Designing a helical minibinder against a teleost C1q domain-containing protein

This site on a C1q domain-containing protein from Teleostei posed a problem of mixed chemistry. Its strands and loops presented charged side chains and exposed backbone alongside prolines and tryptophan, so a binder had to cover nonpolar surface while satisfying nearby polar groups. The starting minibinder, 89 residues long, faced it with two helices. All structures and binding effects described here were predicted by computation, and none was measured.

Target sequence: MDCNRETTDPKPTGDRDDGSDDVKPGRTIAFTAKLEICNSYPTHAGPLRFTNVLVNEGHGYRPETGVFTCPLPGFYHFTVHASTYGRAQFMINKNGQNVVSAYHNTLCDRKSQMASISSVIQLSESDKVWVQLWGSPRNDIFSSPDNDTVFLGFRLG

Starting binder: HASEEAREEARRQRRQALRNFLRALRQNVEQFIASVAQEAQEADPEDLEEAKAKFLRGALQAAEFMLLDFLLDLRRIEERAEEEAEHHQ

Here is the predicted structure of the unmutated complex.
Amino acid sequence: MDCNRETTDPKPTGDRDDGSDDVKPGRTIAFTAKLEICNSYPTHAGPLRFTNVLVNEGHGYRPETGVFTCPLPGFYHFTVHASTYGRAQFMINKNGQNVVSAYHNTLCDRKSQMASISSVIQLSESDKVWVQLWGSPRNDIFSSPDNDTVFLGFRLG
Amino acid sequence: HASEEAREEARRQRRQALRNFLRALRQNVEQFIASVAQEAQEADPEDLEEAKAKFLRGALQAAEFMLLDFLLDLRRIEERAEEEAEHHQ
Repeated sequence: MDCNRETTDPKPTGDRDDGSDDVKPGRTIAFTAKLEICNSYPTHAGPLRFTNVLVNEGHGYRPETGVFTCPLPGFYHFTVHASTYGRAQFMINKNGQNVVSAYHNTLCDRKSQMASISSVIQLSESDKVWVQLWGSPRNDIFSSPDNDTVFLGFRLG
Repeated sequence: HASEEAREEARRQRRQALRNFLRALRQNVEQFIASVAQEAQEADPEDLEEAKAKFLRGALQAAEFMLLDFLLDLRRIEERAEEEAEHHQ
């Protein structure tokens, strides 16, 4: 199974506040993306790429890099749900700083489980948020047709 | 007037993009060093070299994604500046 499928979404053009009847006073900024189906993902000190994009309103999330770039200042909610067979050590980073971390490790059982973390983060324009794995060189995070690993976020205001 | 404002905003945005990239890259290096140090306390010498190689490959991959993300920022900043300049010609 190929865990490194590449996507080539078109680059969005600039700001679109045009004032039409269906436009809200503020922009909707929200994304949901999940990992491609794979038995494992490498542990490294950088962005984990959630390349299967379900929602990307406001175009802040870049599946090419796995990084959310804040397009509008405010408070944002972020959540990660990780499917794992045991070990799941991951974190939400802001601009390279750890915000919240998960350490999930069940030995000898190898049953599928879900490990999750969330945080609300105040962001300025161009701040970066991403998910990364940490700790042990090996993790048991996976994705399958019935078990998603998901990164999502949205602006509260 | 407006063209100069667009250029000033583009410069501010490029500076912020560079700052974000350098911060991320610094944290990447620091986390690599910390991972090696932690593994050195726990691993046999032969296992340590294998772990270092894995950590290095991961750090290089992460740096690649951070650089790509920075280059995408620069492209978006340039496109915005060009759009603003067209509106004031």

Each step modified the best design so far, called the template, and was compared with it. Target residues are labelled as such, and all others belong to the binder.

Step 1. M66->F was predicted to boost binding. On helix 2, methionine had rested against target P47; phenylalanine kept that contact and also reached target W130, while A24 loosened its contact with that tryptophan. An aromatic ring plausibly suited the space between the two target rings. Elsewhere, L68 met target E64 and R76 hydrogen-bonded to the backbone of target H59. This variant became the template.

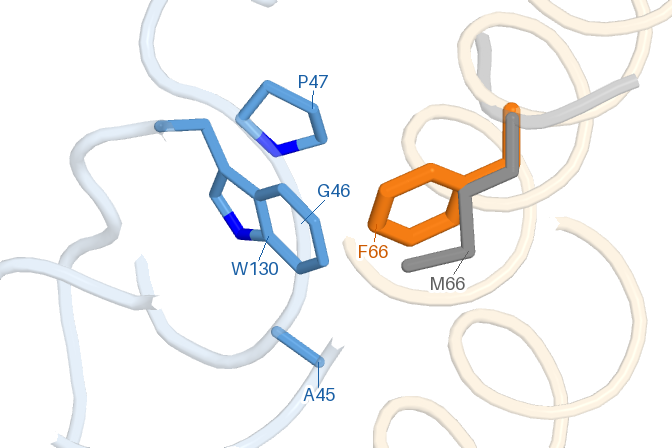
M66->F, with the old side chain in gray, the new one in orange, and target A45, G46, P47 and W130 in blue. Dashes in these pictures mark polar contacts in a single prediction; the discussion ignores those that don't recur across predictions.

Step 2. With N20->A, predicted affinity decreased. This helix 1 asparagine had hydrogen-bonded to the backbone of target S126 and lain against target K128. Alanine made no lasting contact, presumably lacking both the reach and the polar group.

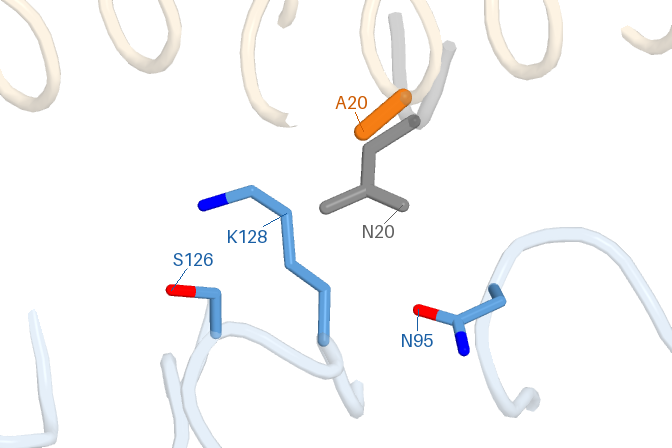
N20->A beside target N95, S126 and K128.

Step 3. N28->R was strongly disfavored by the calculation. N28, on helix 1, had only grazed target A45, yet the variant could not be placed reliably. A long, charged side chain may have been hard to accommodate beside that loop.

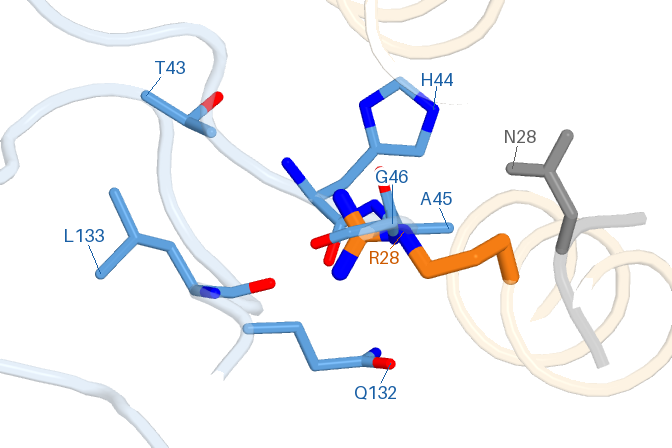
N28->R laid onto the template's pose, near target H44, A45, G46 and Q132.

Step 4. D69->T was expected to hurt badly. From helix 2, aspartate had formed salt bridges with target R62 and K128, hydrogen-bonded to target R62 and T65, and touched target V67. With threonine, no dependable binding mode emerged. A neutral side chain probably could not replace a carboxylate between two positive charges.

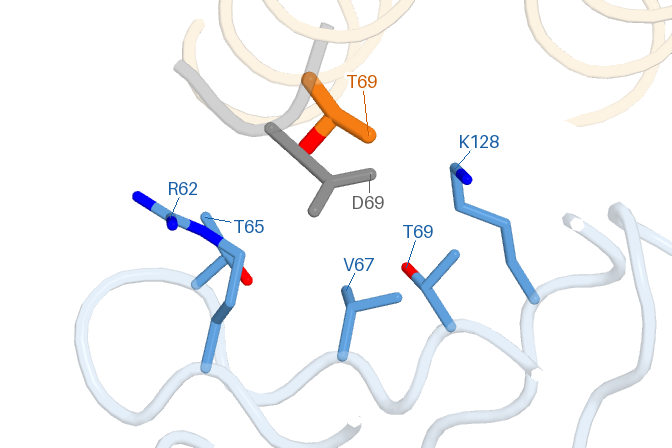
D69->T among target R62, T65, V67 and K128.

Step 5. Predicted affinity decreased sharply with Q16->M/A62->L/D73->E/R76->Q. M16 met target E125, and L62 merely brushed target G46. D73 had paired with target R62 and K128, but E73 kept only the lysine; Q76 hydrogen-bonded to target R62 in place of target H59. The binder shifted, and R12 replaced R80 as the salt-bridge partner of target E125. Disturbing the charge network may have been costly, but no single substitution could be blamed.

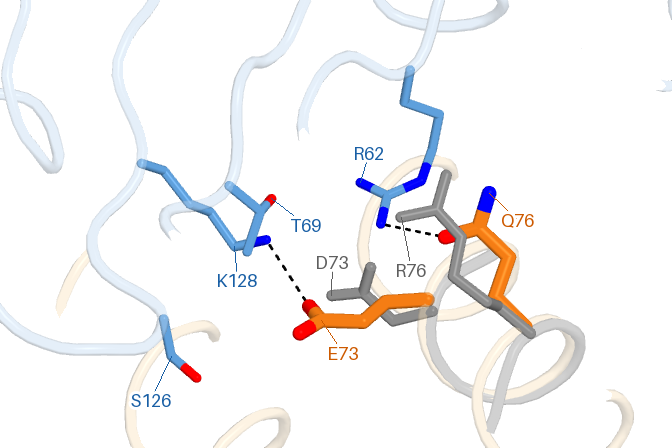
D73->E/R76->Q near target R62 and K128, with the old binder laid onto the new pose.

Step 6. L72->S was predicted to diminish binding greatly. Leucine on helix 2 had leaned on target R62, and the serine variant found no convincing placement. Leucine may have sheltered the arginine's hydrocarbon stem and its salt bridges, which a small polar group would do poorly.

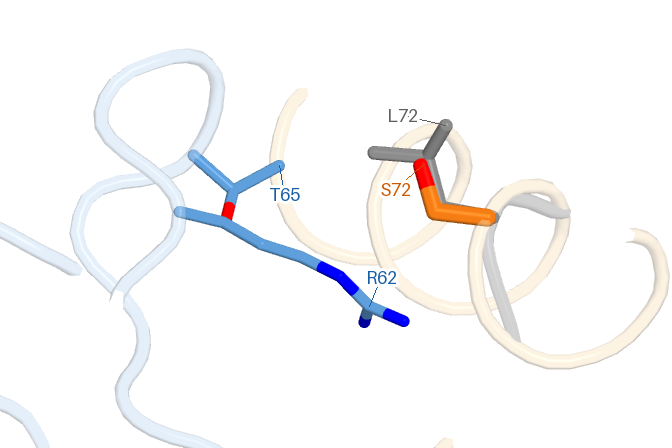
L72->S laid onto the template's pose, beside target R62 and T65.

Step 7. The calculation heavily disfavored N20->D/A59->Y/Q61->A/D69->Y. A59 and Q61 had made no stable contacts, whereas N20 had bonded to target S126 and D69 had bridged target R62 and K128. The variant's position on the target was uncertain. Losing the D69 carboxylate was a likely cause, given step 4, although the other substitutions could have contributed.

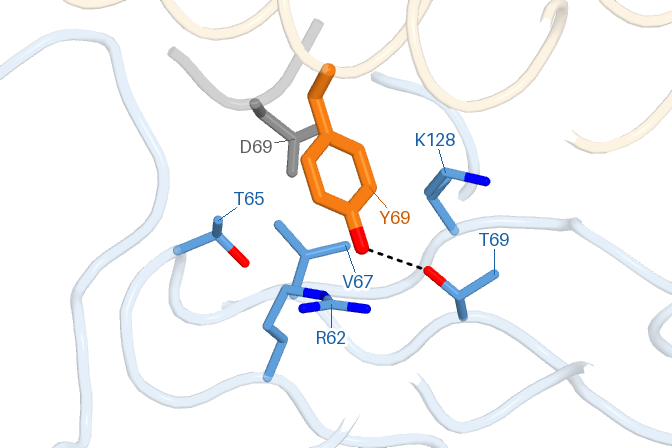
D69->Y with target R62, T65, V67 and K128.

Step 8. S35->D was expected to enhance affinity. Serine on helix 1 had scarcely reached target G135, while aspartate hydrogen-bonded to its backbone. The longer side chain apparently brought an acceptor within range of the loop. D35 joined F66 in the template.

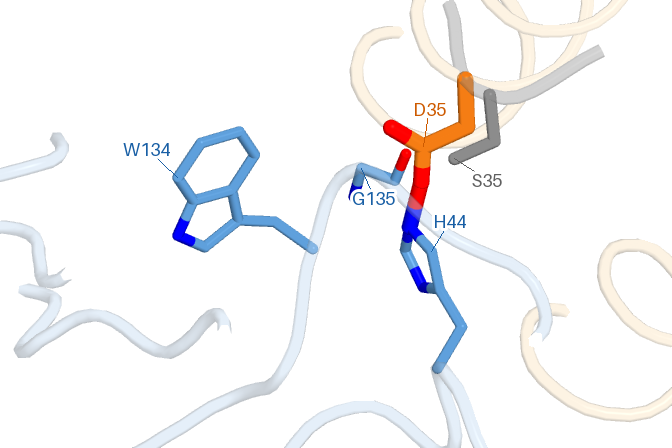
S35->D near target H44, W134 and G135.

Step 9. E84->L left predicted affinity essentially unchanged. Neither side chain engaged the target from this position late in helix 2. Elsewhere, F66 picked up target G46 and K54 let go of target P137, with no evident net effect. The substitution was not kept.

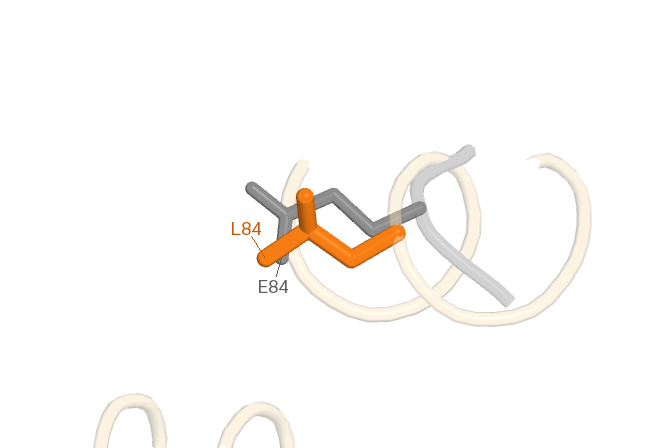
E84->L, with no target residue close enough to be drawn.

Step 10. A24->I was expected to reduce affinity. Alanine on helix 1 had just skimmed target W130; isoleucine pressed against it and target N95, and R23 gained a bond to the latter's backbone. However, N20 lost target S126 and K128, and D35 lost its bond to target G135. The extra bulk may have nudged the helix away from those partners.

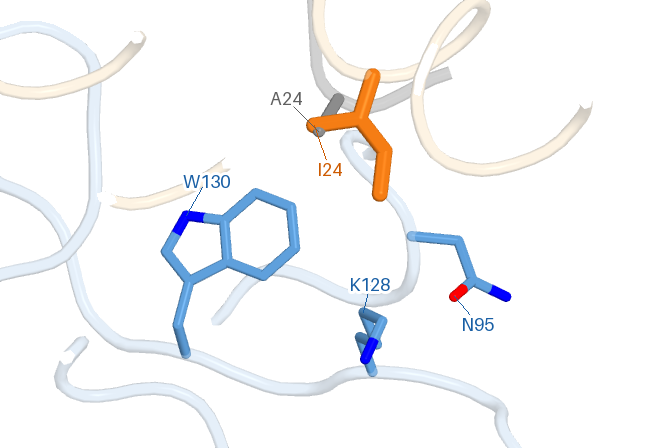
A24->I beside target N95, K128 and W130.

Step 11. F55->H was disfavored by the calculation. Phenylalanine on helix 2 had nestled against target H44, S136 and P137, whereas histidine held no steady contact. A51 and K54 also left target P137, and D35 lost its hydrogen bond. The smaller, more polar ring probably secured this end of the interface less well.

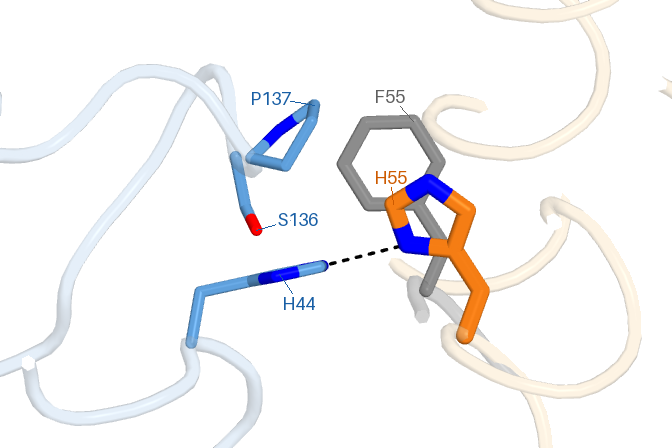
F55->H with target H44, S136 and P137.

Step 12. A24->N brought a large decrease in predicted affinity. Asparagine only brushed target N95, G96 and W130. Despite small gains nearby, N20 lost target K128, D35 lost its bond to target G135, and A51 left target P137. As with isoleucine, added size may have displaced the helix, here perhaps with the further cost of an unsatisfied amide.

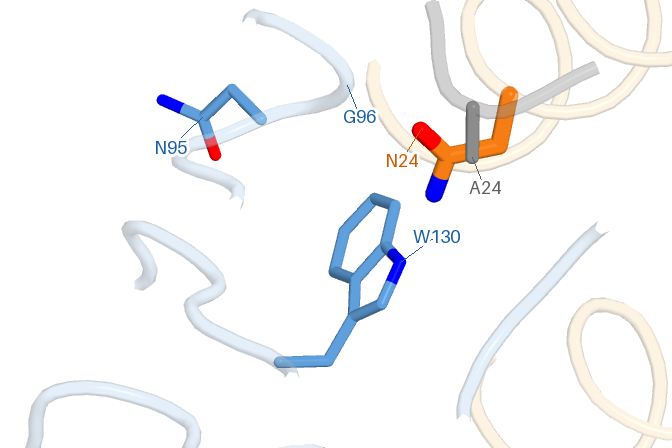
A24->N near target N95, G96 and W130.

Step 13. A62->Q was expected to hurt considerably. Alanine on helix 2 had sat lightly against target A45, G46 and P47. Glutamine packed more closely on the first two and hydrogen-bonded to target Q132, but the same N20, D35 and A51 contacts disappeared as in step 12. A local gain seemingly came at the expense of the overall fit.

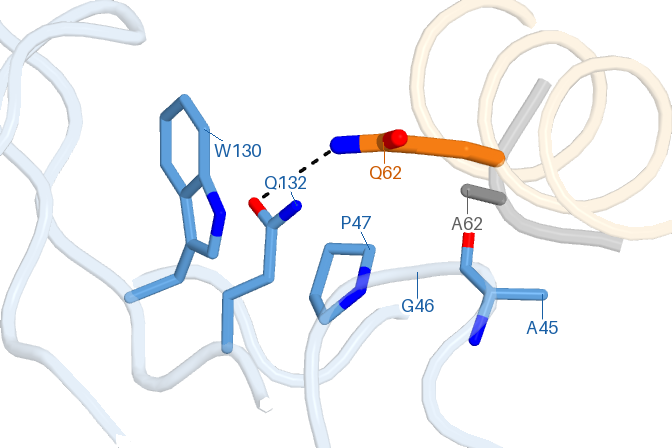
A62->Q among target A45, G46, P47 and Q132.

Step 14. F65->Q was predicted to diminish binding severely. The ring on helix 2 had covered target P47 and R49, and the variant could not be positioned with confidence. Proline and the stem of arginine offer nonpolar surface, which an amide probably matched poorly.

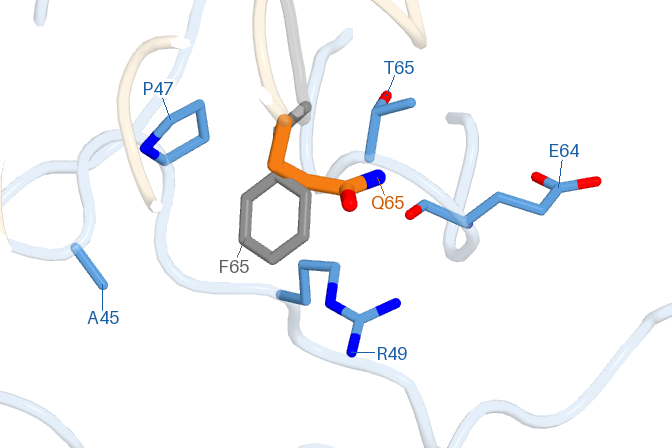
F65->Q laid onto the template's pose, near target P47, R49 and T65.

Step 15. With R12->V/K54->A/A59->I/F66->L, predicted affinity decreased. Position 12 still had no steady partner, and I59 only grazed target A45. L66 retained target P47 and W130, but A54 barely reached target P137, where lysine had packed. N28 gained hydrogen bonds to target G46 and Q132, while N20, R23 and A51 lost packing. Smaller side chains at 54 or 66 might explain the result, but their effects were not separated.

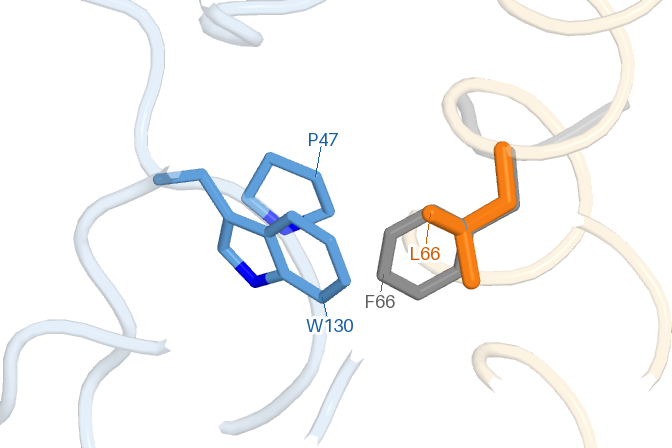
F66->L beside target P47 and W130.

Step 16. L72->Y was expected to reduce affinity. Tyrosine kept leucine's contacts with target R62 and E64 and added target T65, so the contacts did not explain the decline. Together with step 6, the result suggested a preference for a medium-sized aliphatic side chain.

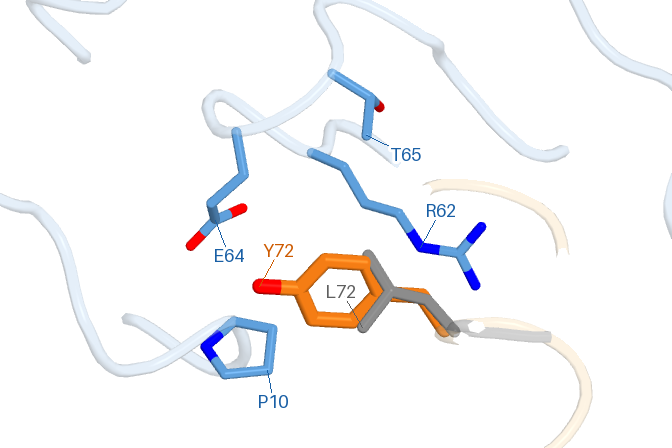
L72->Y with target R62, E64 and T65.

Step 17. Predicted affinity increased with D47->S/F65->L/E78->Q/E79->R, all on helix 2. Leucine covered target P47 and R49 as phenylalanine had, suggesting that position 65 needed nonpolar character more than a ring. The other substitutions made the binder less negative, at positions with no stable target contact before or after. The contacts did not reveal the source of the gain, and all four entered the template together.

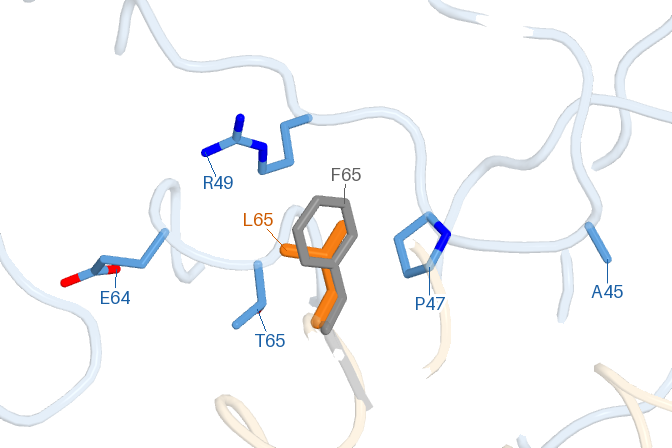
F65->L near target P47, R49 and T65.

Step 18. G58->A was predicted to diminish binding. Glycine on helix 2 had made only glancing contact with target T43 and H44, whereas alanine pressed on target A45. Even a methyl group may have crowded this loop, though no losses elsewhere supported that idea. The template kept glycine.

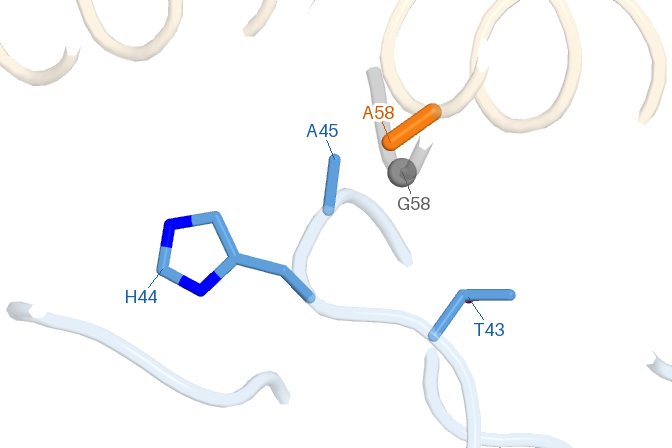
G58->A beside target T43, H44 and A45.

The best design was the template from step 17, carrying S35->D/D47->S/F65->L/M66->F/E78->Q/E79->R. The calculation strongly favored it over the start and modelled its interface with confidence.

Final binder: HASEEAREEARRQRRQALRNFLRALRQNVEQFIADVAQEAQEADPESLEEAKAKFLRGALQAAELFLLDFLLDLRRIQRRAEEEAEHHQ

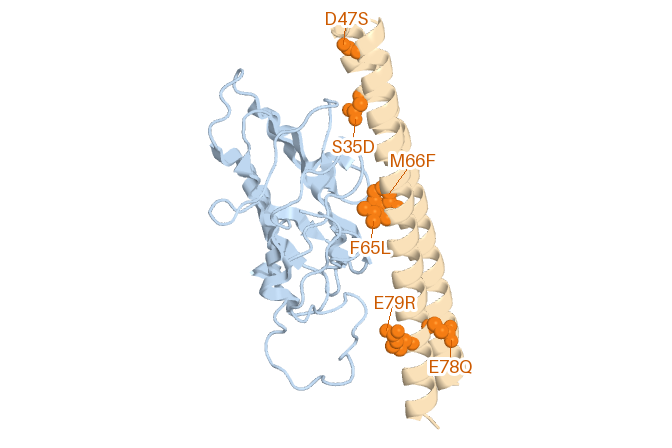
The whole final complex, with the target pale blue, the binder pale orange, and side chains that differ from the start as orange spheres.

For this target, the predictions favored an acidic patch facing target R62 and K128, with D69 at its center, D73 alongside and L72 against the arginine. The case for D73 was less direct, since it was never changed alone. They also favored nonpolar side chains along helix 2: phenylalanine at 66 against target P47 and W130, leucine or phenylalanine at 65 over target P47 and R49, and phenylalanine at 55 by target P137. On helix 1, they preferred short polar side chains that bonded to loop backbone, namely N20 to target S126 and D35 to target G135.

The predictions disfavored removing the charge at 69, making 55, 65 or 72 more polar, placing arginine at 28, and enlarging A24, G58 or A62. At those three positions, small residues were favored even when larger ones made additional local contacts.